User: The target is a DUF35 domain-containing protein from Sulfolobaceae.

Target sequence: MKLEEIYAKYDEIIRKDSSLPYVKCEDCNYTFFYARHFCPKCGSRNIEVLKSSGIGKVFSWTKIYRKGETWIYGIVELEEGFKVYCNFTEDVKIGDKVKVKVIRTDKYYSILASQI

Starting minibinder: GPLEEAVEALDEILERQGRIPKSLEFVDELANELMFFARYKFAEAAREVFKERIKEAIEELEEKVSDPKIREALREALEDVLELM

Advisor: However plausible, the structures and binding effects described here are predictions, not measurements.

User: Is F36I with F50V predicted to be neutral for binding?

Advisor: No, detrimental, so the start remains the incumbent, the design to beat. Binder Phe36, in helix 2, lies against target Tyr10, Phe33, Tyr34 and Ile111, while binder Phe50, in helix 3, meets target Tyr85. Losing both rings may shrink the buried surface, but the variant cannot be placed reliably.

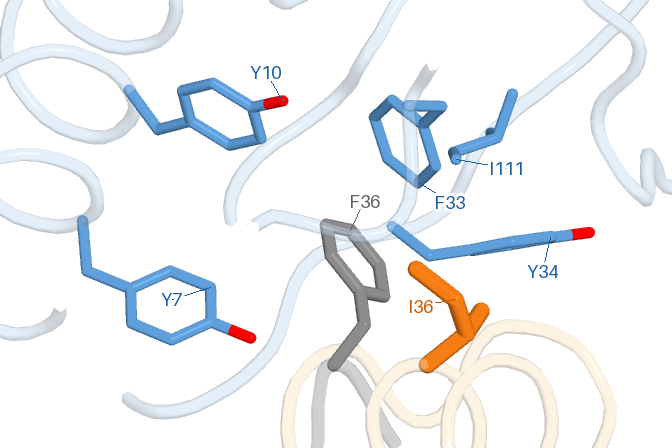
F36I, with the old side chain gray, the new one orange, and target residues including Phe33, Tyr34 and Ile111 blue. Dashes in these pictures mark polar contacts in a single prediction; only those that persist from model to model count as bonds in the text.

User: Claim: the E33D, A43L variant and the incumbent should bind about equally in the model. True or false?

Advisor: False; it is predicted to bind worse. The edits shorten binder Glu33, which rests on target Tyr34, and enlarge the binder's loop residue Ala43, beside target Tyr108. The new pose is too uncertain to explain the loss.

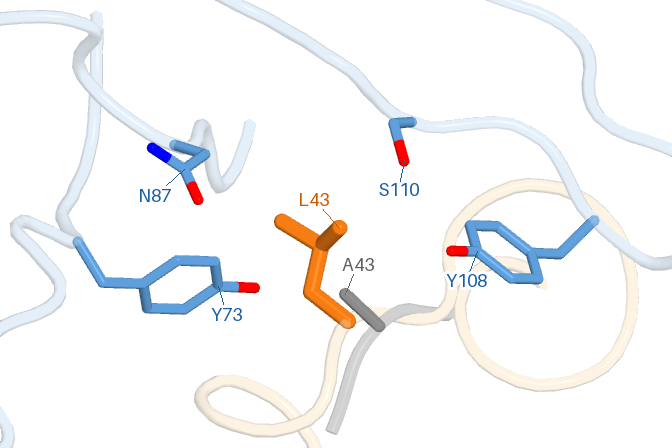
A43L near target Tyr73, Asn87 and Tyr108.

User: Is A43S expected to let the binder engage the target more strongly?

Advisor: Yes, far more strongly by prediction, and it becomes the incumbent. Binder Ser43 keeps alanine's contact with target Tyr108 and adds a hydrogen bond to target Asn87. The hydroxyl probably satisfies a polar partner with little added bulk.

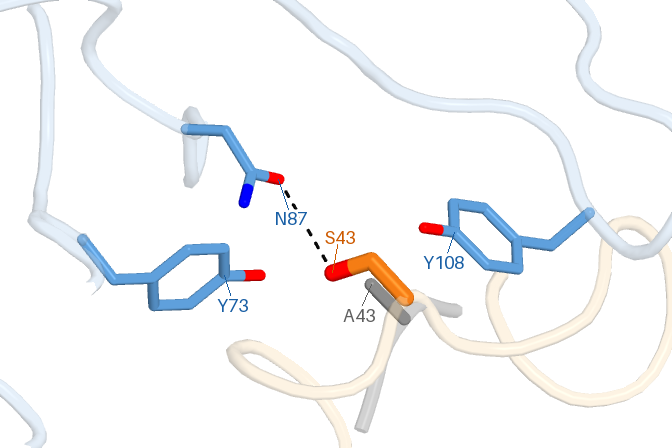
A43S beside target Tyr73, Asn87 and Tyr108.

User: Would the modelled K41D variant bind less well than the incumbent?

Advisor: Yes, far less well in the model. In the binder's loop, Lys41 leans on target Tyr108, whereas the shorter, oppositely charged aspartate hydrogen-bonds to target Tyr73. That exchange alone does not explain so large a drop.

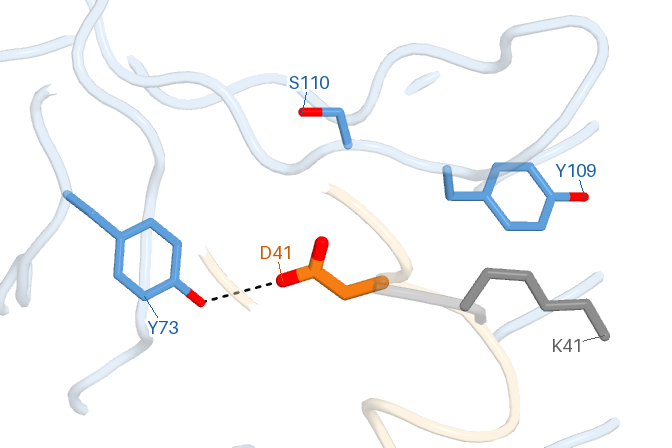
K41D near target Tyr73, Tyr109 and Ser110, with the old binder overlaid on the new pose.

User: Report the expected binding outcome of R39S with F42L.

Advisor: Likely greatly impaired relative to the incumbent. Binder Arg39 lies against target Tyr7 and forms a salt bridge with target Asp11. Serine loses both and meets target Tyr109 in a different pose. Binder Phe42 only grazes target Tyr108, and leucine finds no steady partner. The lost charge pair is a plausible cause, though neither edit is isolated.

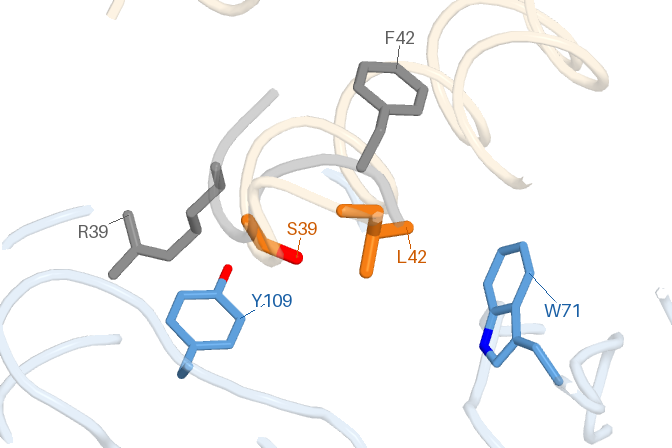
R39S and F42L near target Trp71 and Tyr109, with the old binder overlaid on the new pose.

User: Does S43K with F50I leave predicted affinity intact?

Advisor: No, computed affinity drops sharply. Binder Lys43 still touches target Tyr108 but lacks serine's hydrogen bond to target Asn87, and binder Ile50 scarcely reaches target Tyr85, where phenylalanine rests. Either loss could contribute.

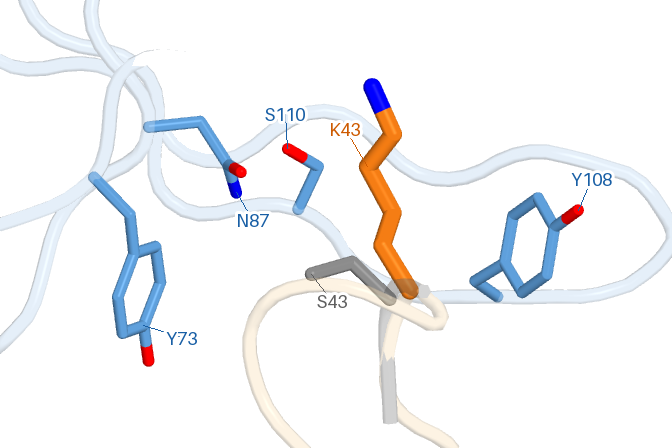
S43K near target Asn87 and Tyr108.

User: Is F36I with E44F a neutral change for modelled binding?

Advisor: No, it is predicted to be highly detrimental. Binder Ile36 keeps target Phe33 and Tyr34 but loses Tyr7 and Ile111. Binder Phe44 gives up glutamate's contact with target Trp71 and only brushes target Arg66. The pose shifts, perhaps because both helices lose support.

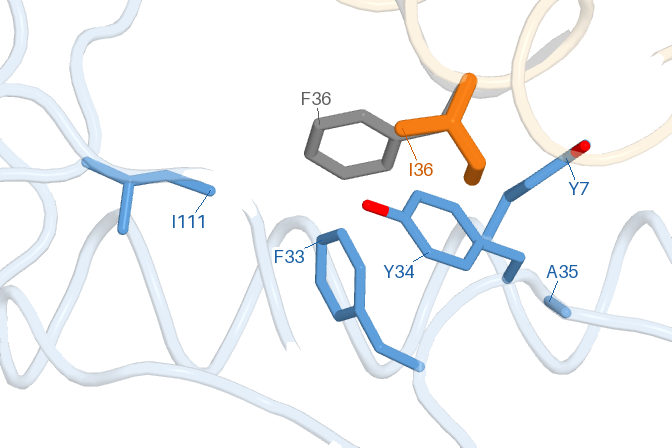
F36I among target Tyr7, Phe33, Tyr34 and Ile111.

User: Claim: the N32W, F50V variant matches the incumbent in predicted binding. True or false?

Advisor: False; it is expected to bind worse. Binder Asn32 touches target Arg36, and tryptophan also reaches target Leu3 and Phe38. However, target Tyr85 loses its contact with binder position 50 and its hydrogen bond to binder Arg53, which may outweigh the added surface.

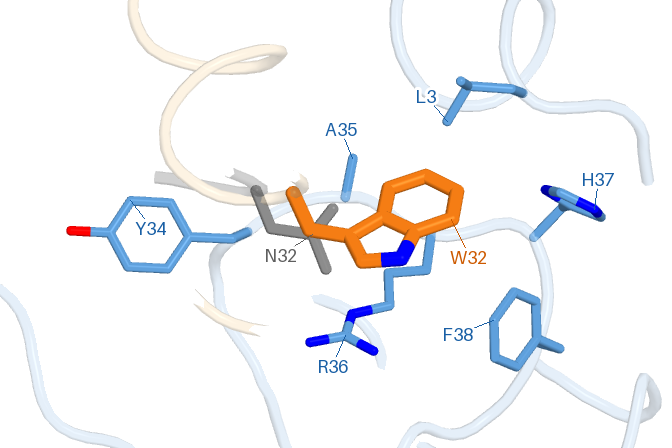
N32W near target Leu3, Arg36 and Phe38.

User: Will F42R strengthen predicted binding?

Advisor: No, modelled binding is much weaker. Where binder Phe42 skims target Tyr108, arginine meets target Ile111 and hydrogen-bonds to the backbone of target Tyr109. The backbone pairing with that tyrosine moves from binder Tyr40 to Lys41. This rearrangement may be costly, but the contacts do not settle it.

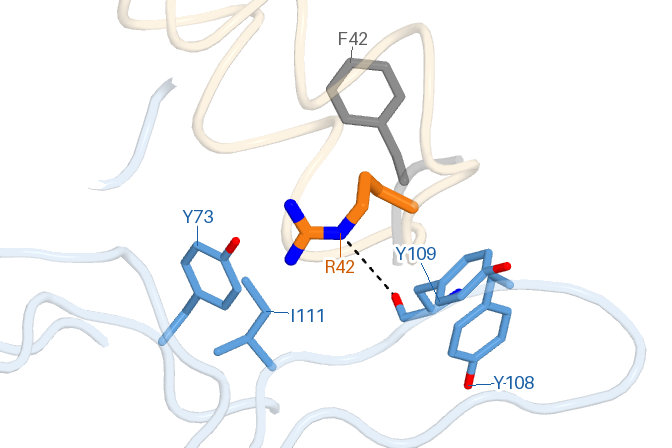
F42R beside target Tyr108, Tyr109 and Ile111.

User: Would E33L be expected to bind less well than the incumbent?

Advisor: Yes, far less well by prediction. Leucine keeps binder Glu33's contact with target Tyr34 and adds target Tyr85, but the pose shifts. Binder Ser43 loses its bond to target Asn87, and binder Glu44 leaves target Trp71. A local hydrophobic gain seems to cost contacts elsewhere.

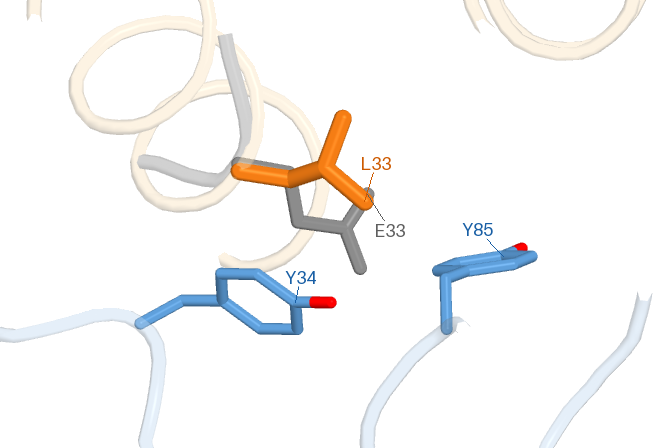
E33L with target Tyr34 and Tyr85.

User: Report the expected outcome of K41F with F50L.

Advisor: Binding is likely severely impaired. Binder position 41 moves from target Tyr108 to Tyr109, Ser110 and Ile111, while binder Leu50 loses hold of target Tyr85. The bond from binder Ser43 to target Asn87 disappears again, and the new ring apparently cannot compensate.

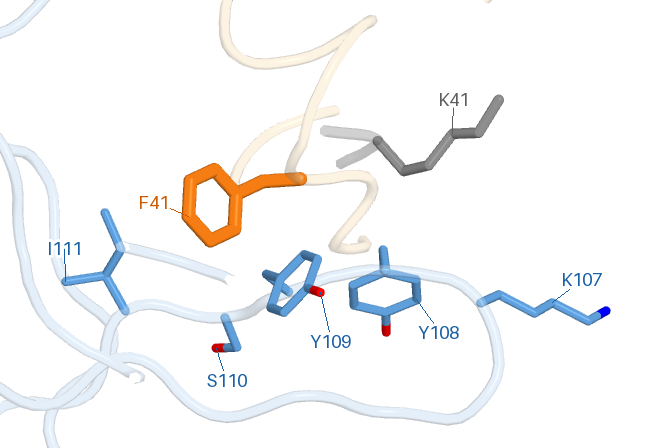
K41F along target Tyr108, Tyr109, Ser110 and Ile111.

User: Does F36N with A46T leave computed affinity intact?

Advisor: No, predicted affinity falls steeply. Binder Asn36 offers a small polar amide to a largely aromatic patch, and threonine adds a branch where binder Ala46 meets target Tyr73. Both could fit poorly, but there is no dependable pose to check.

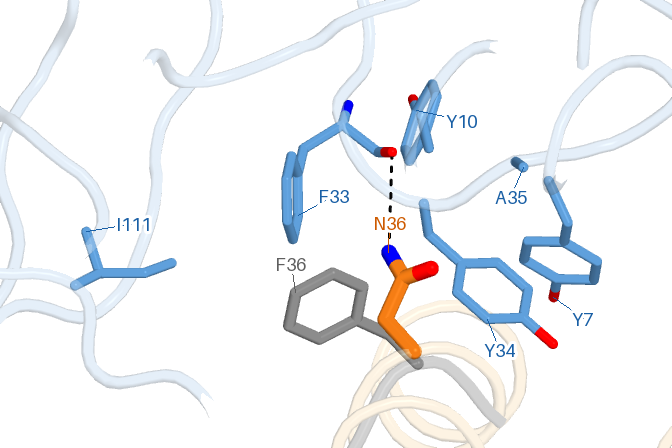
F36N among target Tyr7, Phe33, Tyr34 and Ile111.

User: Is N32A with R53K predicted to be neutral?

Advisor: No, beneficial, and both edits join the incumbent. Binder Ala32 rests on target Tyr34, whereas asparagine touches target Arg36. That arginine gains a salt bridge with binder Asp11 and a backbone hydrogen bond with binder Asp28. Binder Lys53 preserves the hydrogen bond to target Tyr85. Alanine may give the charges room to pair, though neither edit can take sole credit.

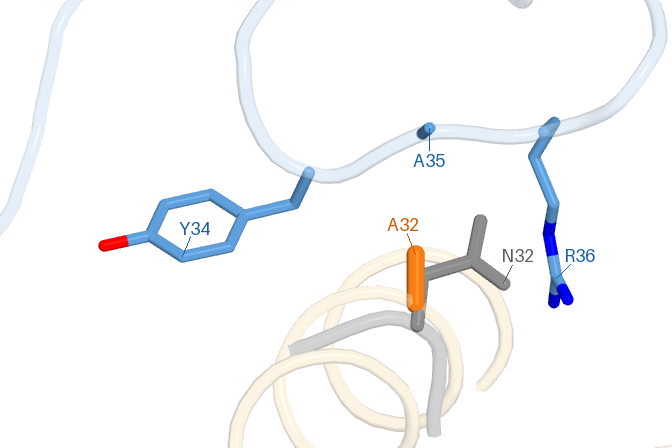
N32A beside target Tyr34, Ala35 and Arg36.

User: Claim: adding F42R to this incumbent leaves modelled binding about equal. True or false?

Advisor: False; the variant is predicted to bind worse. Like phenylalanine, binder Arg42 makes only glancing contact, here with target Tyr108 and Tyr109. Binder Tyr40 loses its hydrogen bonds to the backbones of target Tyr7 and Tyr109, which may explain the decline.

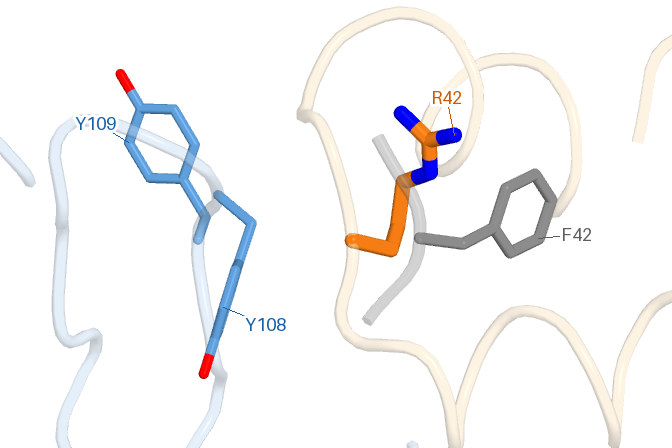
F42R near target Tyr108 and Tyr109.

User: Is A32W with A46I expected to make the binder engage more strongly?

Advisor: No, far less strongly by prediction. Binder position 32 trades target Tyr34 for Arg36 and Phe38, and position 46 trades target Tyr73 for Tyr85. Binder Asp11 and Asp28 both lose their salt bridges to target Arg36. The added bulk may disturb that charged cluster, but the two edits' effects cannot be separated.

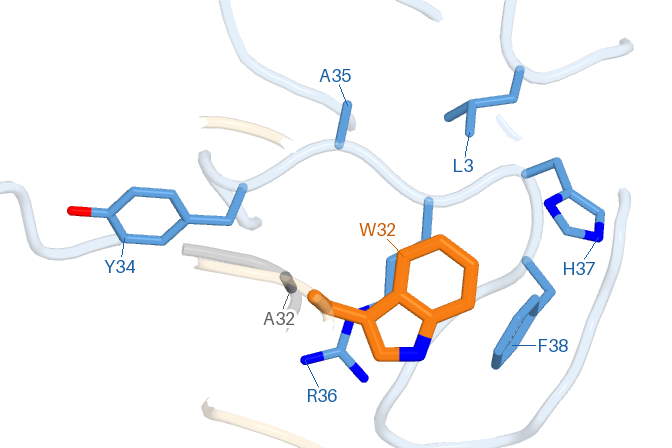
A32W near target Tyr34, Arg36 and Phe38.

User: Would the modelled K41D variant bind less well than this incumbent?

Advisor: No, about as well in the model, and it is not kept. Binder Lys41 touches target Lys107 and Tyr108, and aspartate retains only the latter. Its much heavier cost earlier suggests that this edit depends on the surrounding sequence.

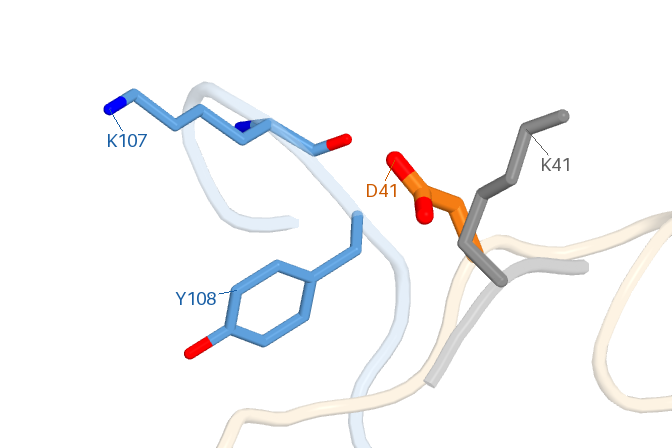
K41D beside target Lys107 and Tyr108.

User: Report the expected binding outcome of F36V.

Advisor: Likely impaired relative to the incumbent. Binder Val36 still touches target Tyr7, Phe33 and Tyr34 but no longer reaches Ile111. This single edit suggests that hydrophobic character is insufficient here without the ring's reach.

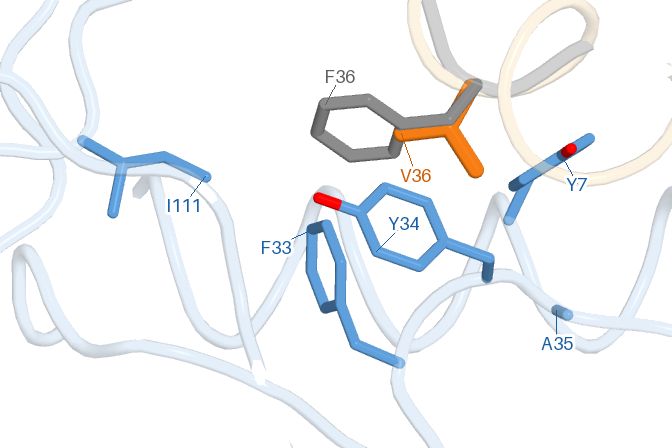
F36V among target Tyr7, Phe33, Tyr34 and Ile111.

User: Do K41D and F42R together leave predicted affinity intact?

Advisor: No, computed affinity actually increases, and this variant becomes the incumbent. Binder position 41 leaves target Lys107 and Tyr108 for Ile111. Binder Arg42 lies along target Tyr108, which phenylalanine only grazes, hydrogen-bonds to it, and pairs backbones with target Tyr109. Binder Tyr40 keeps its own hydrogen bonds. Neither edit helps alone; together they avoid adjacent positive charges at 41 and 42, which may let the loop settle differently.

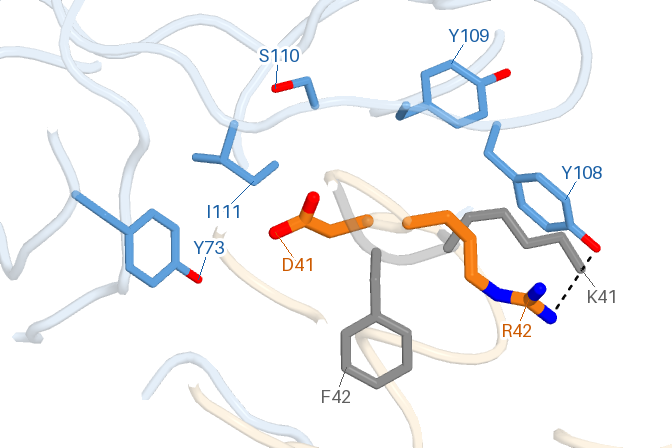
K41D and F42R near target Tyr108, Tyr109 and Ile111, with the old binder overlaid on the new pose.

User: Is F36Y with A46W neutral for modelled binding?

Advisor: No, it is predicted to be very detrimental. Binder Tyr36 gains target Tyr7 but loses Ile14 and Ile111. Where binder Ala46 meets only target Tyr73, tryptophan also covers Trp71, Tyr85 and Cys86 and hydrogen-bonds to Asn87. Meanwhile binder Tyr40 leaves target Tyr10 and Ile14. Either larger side chain could be unseating helix 2.

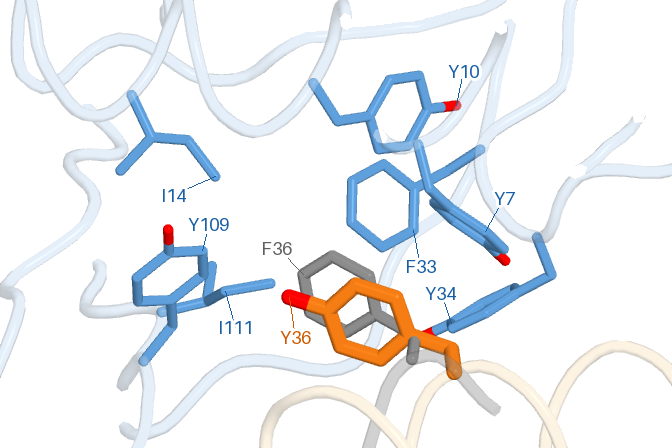
F36Y among target Tyr7, Ile14, Phe33, Tyr34 and Ile111.

User: Which design ranks highest overall?

Advisor: The one carrying N32A, K41D, F42R, A43S and R53K, which is predicted to bind far better than the start.

Its sequence: GPLEEAVEALDEILERQGRIPKSLEFVDELAAELMFFARYDRSEAAREVFKEKIKEAIEELEEKVSDPKIREALREALEDVLELM

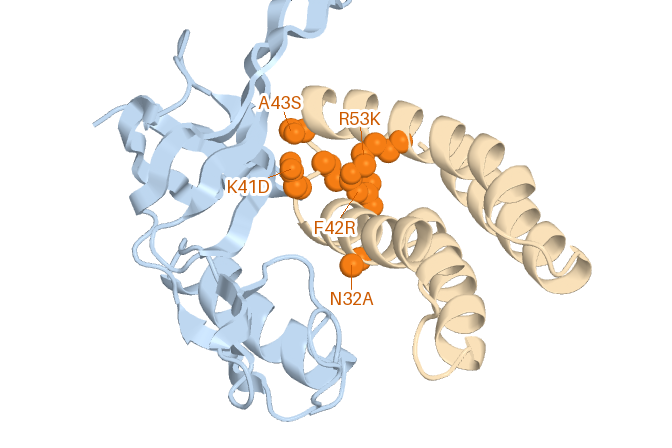
The final complex, with the target pale blue, the binder pale orange, and side chains that differ from the start as orange spheres.

User: What does this target want from a binder?

Advisor: On binder helix 2, the predictions favor Phe36 in the hydrophobic patch around target Phe33, Tyr34 and Ile111, Arg39 paired with target Asp11, and Tyr40 hydrogen-bonded to target Tyr7, Asp11 and Tyr109. They also favor a small residue at binder position 32, with acidic side chains at 11 and 28 holding target Arg36.

In the binder's loop, they prefer the small hydroxyl of Ser43 facing target Asn87, and Asp41 with Arg42 as a pair. On helix 3, the favored design sets Ala46 against target Tyr73, while Phe50 and a hydrogen-bond donor at 53 meet target Tyr85.

The predictions argue against shrinking binder Phe36, putting leucine at 33, or introducing Arg42 without Asp41. Variants with bulky residues at 32, 43 or 46, or without the ring at 50, also fare worse, although those edits always come with others.